# Side-chain changes in a minibinder against bacterioferritin

This site on bacterioferritin sets nonpolar side chains among lysines, arginines and glutamates. A binder must cover the nonpolar surface without leaving nearby charges stripped of water and unpaired.

Target sequence: MSQKIIDILNEAIQAEIGAIMQYMAGHYRMPKDKHPVIREMLERISVEEMKHAEKFSKRVVALGAREAITPDIVHFSNDLVEIMDLNEKSEDDAIKMYQKHIKVCGEENDLETKAIYEEVLKDEIRHKKIFAAFKRLLETNQEGL

Starting binder, 63 residues in three helices: QSIKEQLFKAGIEISSEEEVQQFKNVFVSEFKKHFPDDDPDLDEILGEVGETFERIFTRILNQ

All structures and binding outcomes here are computed predictions, not assay results. Each design is made from, and compared with, the best so far, called the baseline; changes carry forward only where stated. Residues are the binder's unless marked as the target's.

## D to P at position 39, E to M at position 48

Loop residue D39 forms a salt bridge with target K129; E48, in helix 3, lies against target R44 and pairs with target R126. Computationally, this design compares unfavorably with the baseline. No reliable pose emerges, though removing two salt bridges may be costly.

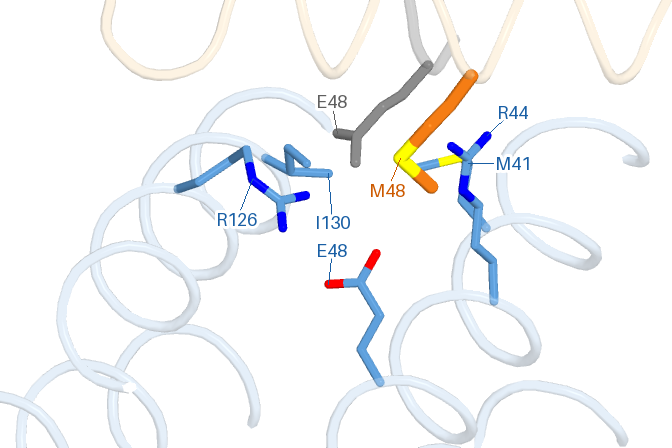
E to M at position 48 on the baseline's pose, with the old side chain gray, the new orange, and target residues including R44 and R126 blue. Only one of the repeated predictions is pictured each time, with dashes for its possible hydrogen bonds; the discussion ignores those that don't recur across predictions.

## I to R at position 3, E to V at position 51

I3, in helix 1, touches target P36; E51, in helix 3, pairs with target R44. Introduce both changes and predicted binding hardly shifts. Neither replacement holds a steady contact, suggesting that both original contacts are dispensable.

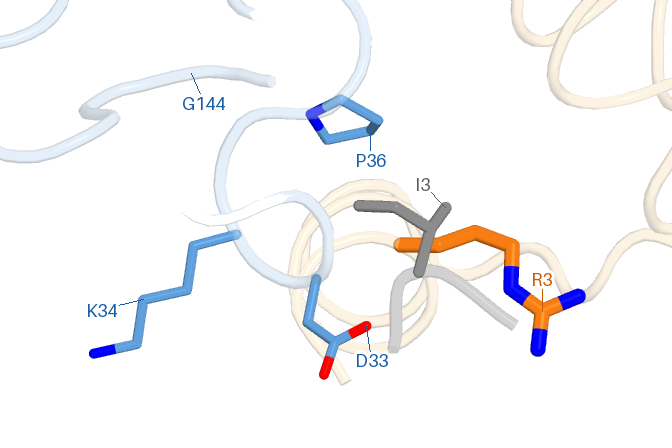
I to R at position 3, near target K34 and P36.

## I to Y at position 3, I to F at position 45

I3 meets target P36, while I45, in helix 3, nestles among target R126, K129 and I130. This pair weakens the predicted interaction. The pose is uncertain; a ring may crowd position 45, but neither change is isolated.

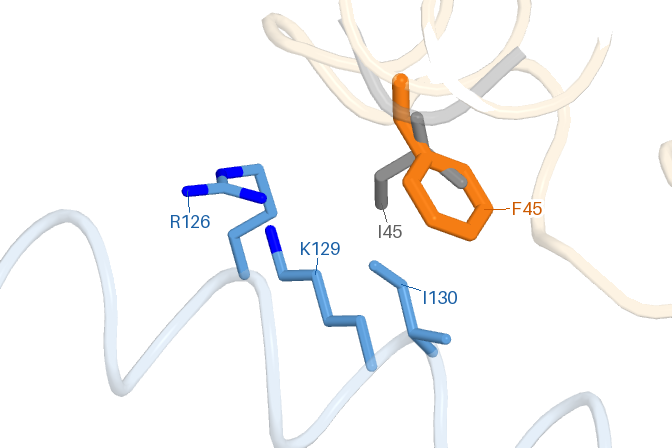
I to F at position 45 on the baseline's pose, with target R126, K129 and I130.

## Q to N at position 6

Q6, in helix 1, has no lasting target contact. Computationally, the design binds comparably to the baseline. N6 hydrogen-bonds to the backbone of target D33, perhaps merely replacing a bond to water.

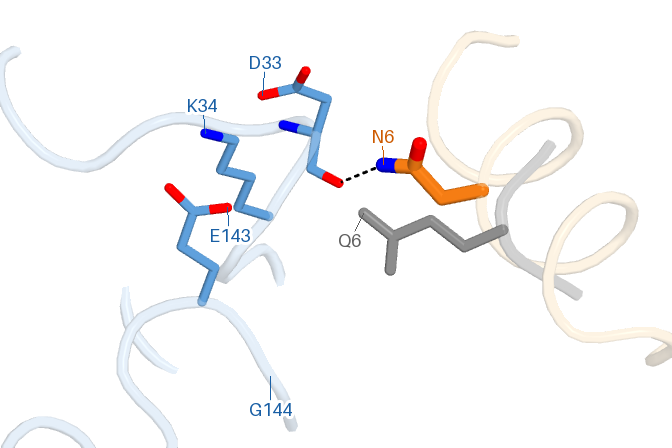
Q to N at position 6, near target D33 and K34.

## E to M at position 48

E48 contacts target R44 and R126 but sits near the like-charged target E48. Introduce methionine and predicted binding stays level. M48 keeps the backbone hydrogen bond with target R44 and, along with V49, meets target M41. Nonpolar packing may offset the lost salt bridge, casting suspicion on P39 in the earlier pair.

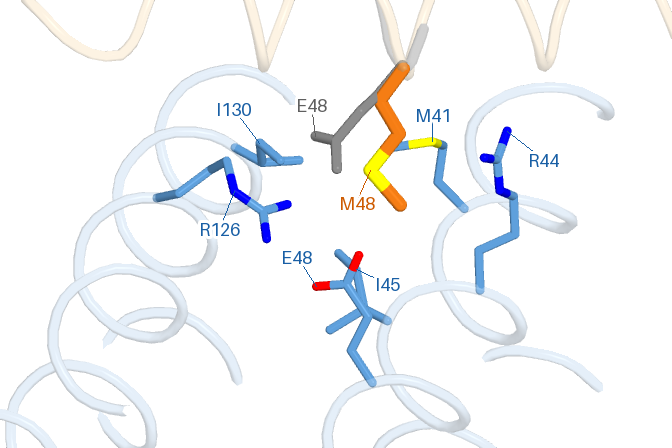
E to M at position 48, with target M41, R44 and R126.

## F to L at position 35, E to Q at position 44

Loop residue F35 rests on target K129 and A133; E44, in helix 3, pairs with target R126. These changes greatly strengthen the predicted interaction, and both enter the baseline. L35 and Q44 keep the same neighbors, without the salt bridge. The binder shifts, bringing L7 onto target L145 and F57 onto target P36. Better seating may explain the gain, which belongs to the pair.

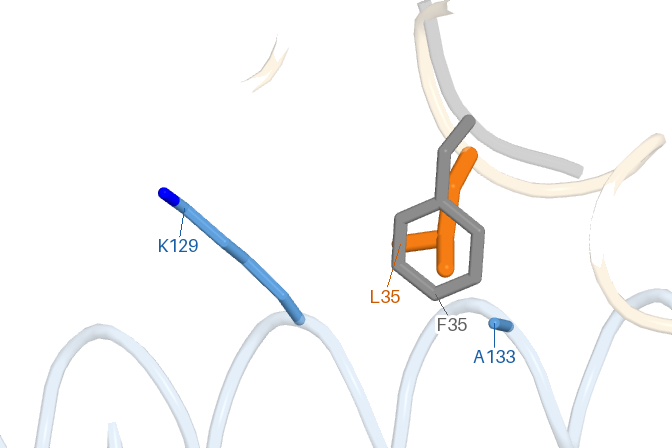
F to L at position 35, with target K129 and A133.

## H to F at position 34

H34, in helix 2, lies against target A133, R136 and L137, with a backbone hydrogen bond to that arginine. In the model, this design binds much like the baseline. F34 preserves these contacts, suggesting that one flat ring can replace another.

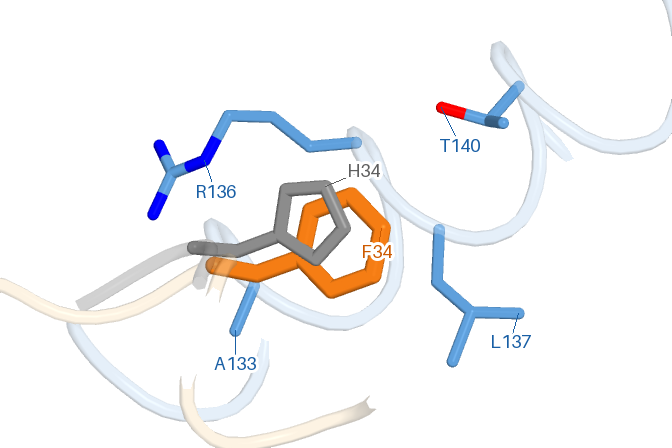
H to F at position 34, with target A133, R136 and L137.

## H to Q at position 34

The H34 ring covers target A133, R136 and L137. Introduce glutamine and predicted binding declines. The backbone hydrogen bond survives, but the pose shifts and packing against target R136 disappears, plausibly because a flexible amide offers less flat surface.

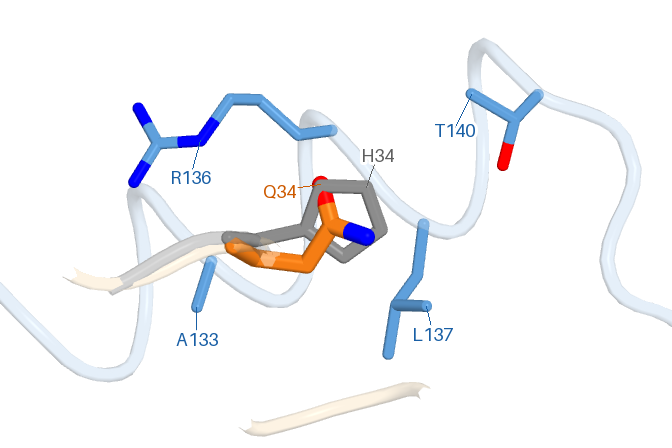
H to Q at position 34, with target A133, R136 and L137.

## I to V at position 56, F to D at position 57

Both helix 3 residues touch target P36, and I56 also reaches target V37 and E40. The pair sharply weakens the predicted interaction. V56 loses target V37, and D57 holds no steady contact. Lost nonpolar coverage probably outweighs a new salt bridge from R59 to target E40.

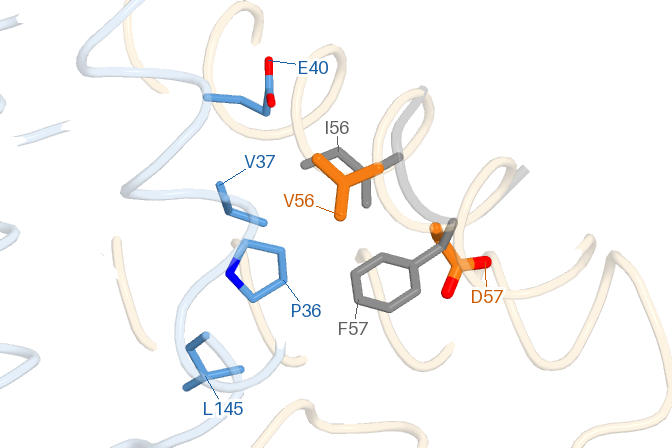
I to V at position 56 and F to D at position 57, with target P36, V37 and E40.

## L to R at position 7, F to D at position 27

L7, in helix 1, touches target L145; F27, in helix 2, contacts target V37, L137 and L145. Computationally, this design compares very unfavorably with the baseline. It cannot be placed reliably, but charges are likely ill suited to this nonpolar patch.

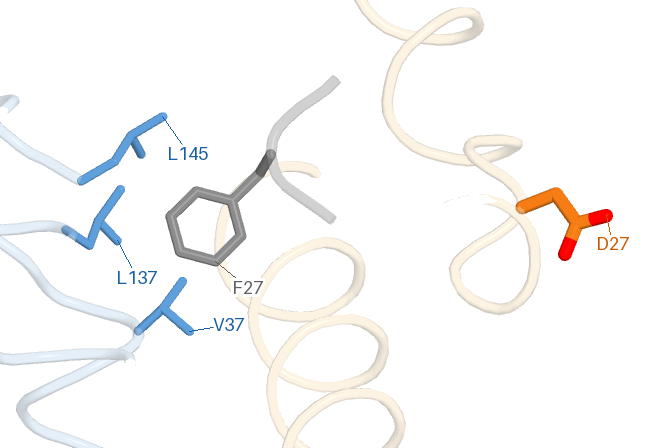
F to D at position 27 on the baseline's pose, with target V37, L137 and L145.

## H to V at position 34

H34 spans target A133, R136 and L137. Introduce valine and predicted binding falls steeply. V34 retains those neighbors but loses the backbone hydrogen bond, and L35 leaves target K129. A short, beta-branched residue may distort this helix end.

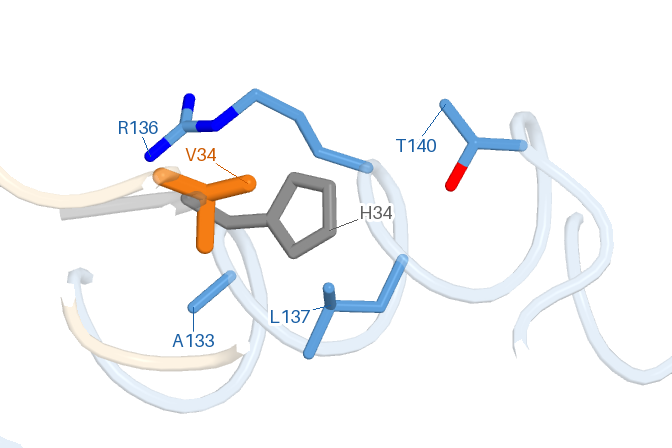
H to V at position 34, with target A133, R136 and L137.

## F to L at position 27, E to D at position 48

F27 covers target V37, L137 and L145, while E48 reaches target R44 and R126. Together the changes greatly weaken the predicted interaction. No dependable pose results; either smaller side chain might fall short of its partners.

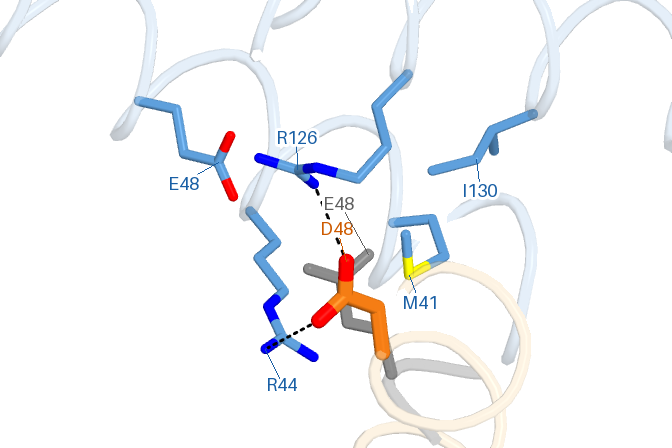
E to D at position 48, with target R44 and R126.

## F to A at position 53

F53, in helix 3, touches target V37. Computationally, the design compares favorably with the baseline and replaces it. A53 still meets target V37, and F57 moves onto that valine as T52 leaves it. Less bulk may let the helix settle more comfortably.

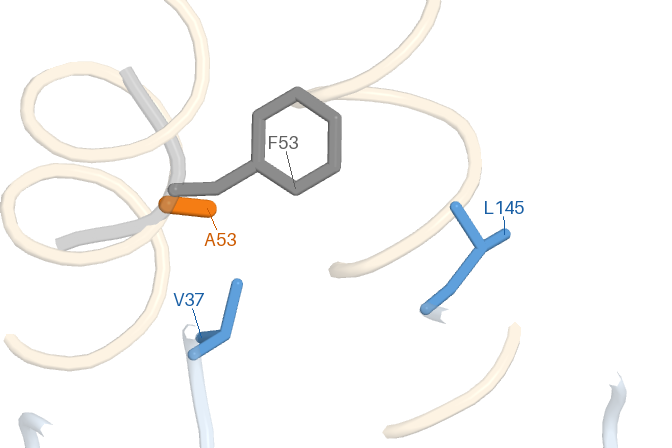
F to A at position 53, with target V37 and L145.

## H to F at position 34, E to N at position 48

H34 rests on target A133, R136 and L137, and E48 on target R44 and R126. Introduce both changes and predicted binding drops sharply. F34 keeps its neighbors; N48 makes only a hydrogen bond to target R126. Since F34 is tolerated in an earlier design, lost reach at position 48 is the likelier cause.

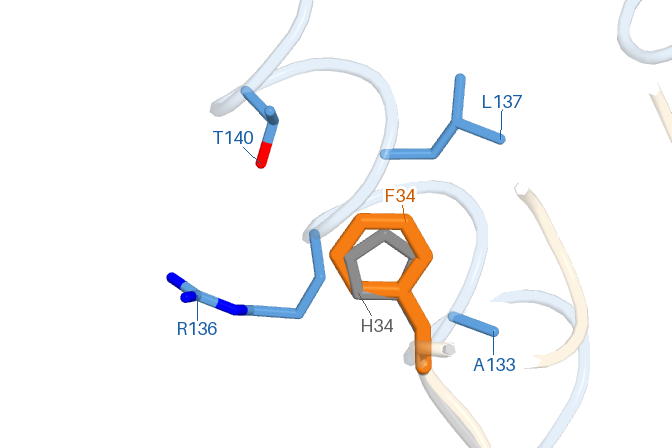
H to F at position 34, with target A133, R136 and L137.

## I to V at position 56

I56 contacts target P36, V37 and E40. This change strengthens the predicted interaction and joins the baseline. V56 has the same partners, so contacts do not explain the gain. The result does point to D57 as the liability in the earlier pair.

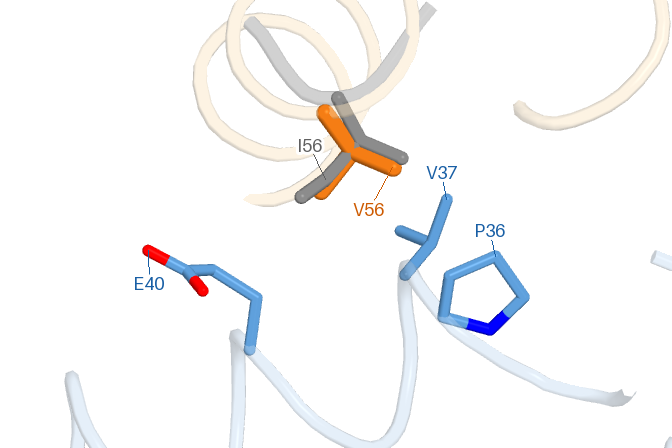
I to V at position 56, with target P36, V37 and E40.

## A to G at position 10, F to V at position 31

Loop residue A10 has no stable target contact; F31, in helix 2, sits on target A133 and F134. Computationally, this design binds better and becomes the baseline. G10 and V31 only graze the target, but F8 gains target L137 and N141, and I12 gains target P36. A freer loop or reduced bulk may permit this approach.

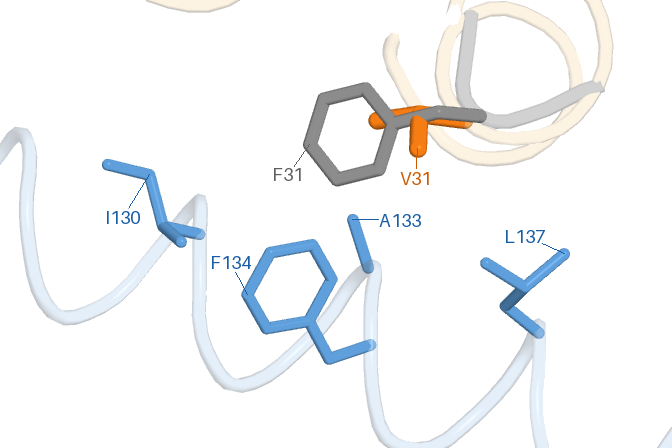
F to V at position 31, with target A133, F134 and L137.

## G to N at position 11, V to F at position 31

Loop residue G11 brushes target D33, and V31 skims target A133, F134 and L137. Make both changes and predicted binding is about the same. F31 packs more fully against those three, while N11 has no steady partner. Position 31 apparently accepts either size, unless the changes cancel.

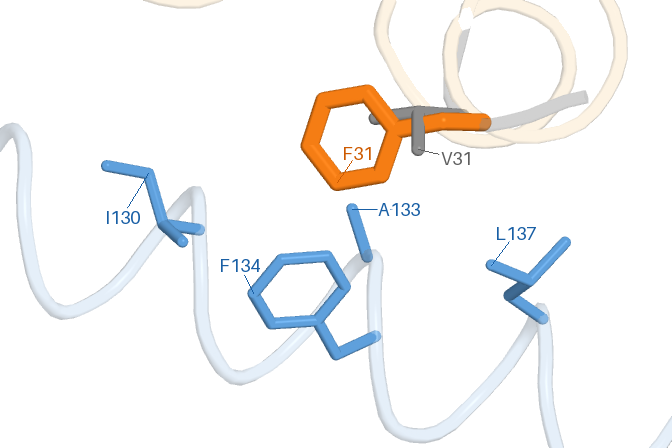
V to F at position 31, with target A133, F134 and L137.

## E to M at position 30, F to W at position 57

E30, in helix 2, lightly contacts target L137 and N141; F57 covers target V37. The pair weakens the predicted interaction. M30 reaches target Q142 and L145, but W57 disengages, and F8 and I12 lose their packing. These losses seem to outweigh new contacts by F23 and V49.

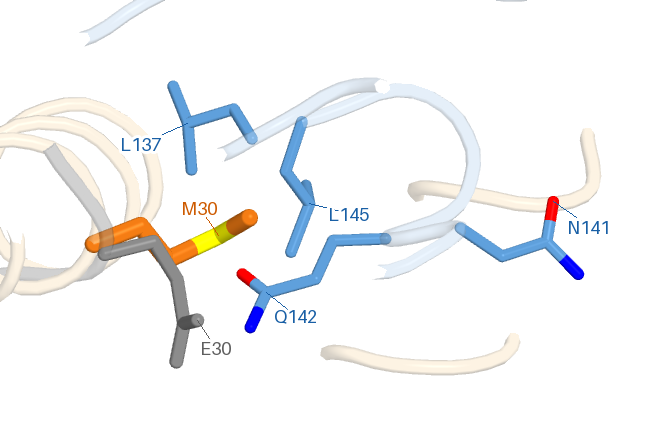
E to M at position 30, with target L137, N141, Q142 and L145.

## What the target asks of a binder

The best design, predicted to bind far better than the start, carries G10, V31, L35, Q44, A53 and V56.

Final sequence: QSIKEQLFKGGIEISSEEEVQQFKNVFVSEVKKHLPDDDPDLDQILGEVGETAERVFTRILNQ

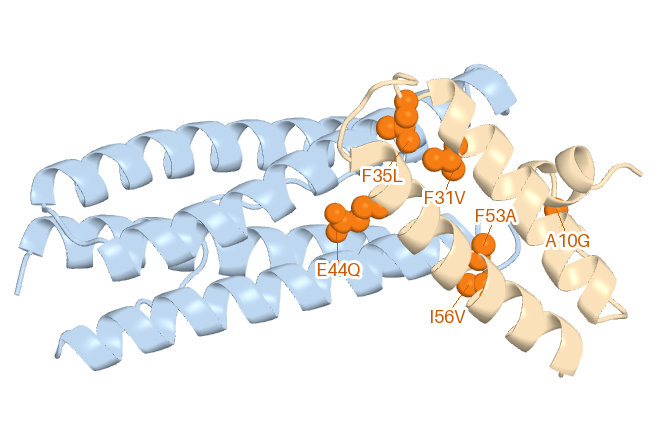
The final complex, with the target pale blue, the binder pale orange, and side chains differing from the start as orange spheres.

The predictions favor nonpolar coverage of target P36, V37 and L137 by F8, I12, F27 and F57, with small side chains at positions 53 and 56. Along target R126 to L137, they favor I45, a flat ring at position 34, and L35 together with Q44. Position 48 appears to need length more than charge. Around this core, D39 and D41 pair with target K129, and R59 with target E40; the bridge from E51 to target R44 seems optional.

The predictions disfavor glutamine and especially valine at position 34. On the less certain evidence of paired changes, they also disfavor charges at positions 7, 27 and 57, short side chains at position 48, proline at position 39, and extra bulk at positions 45 and 57.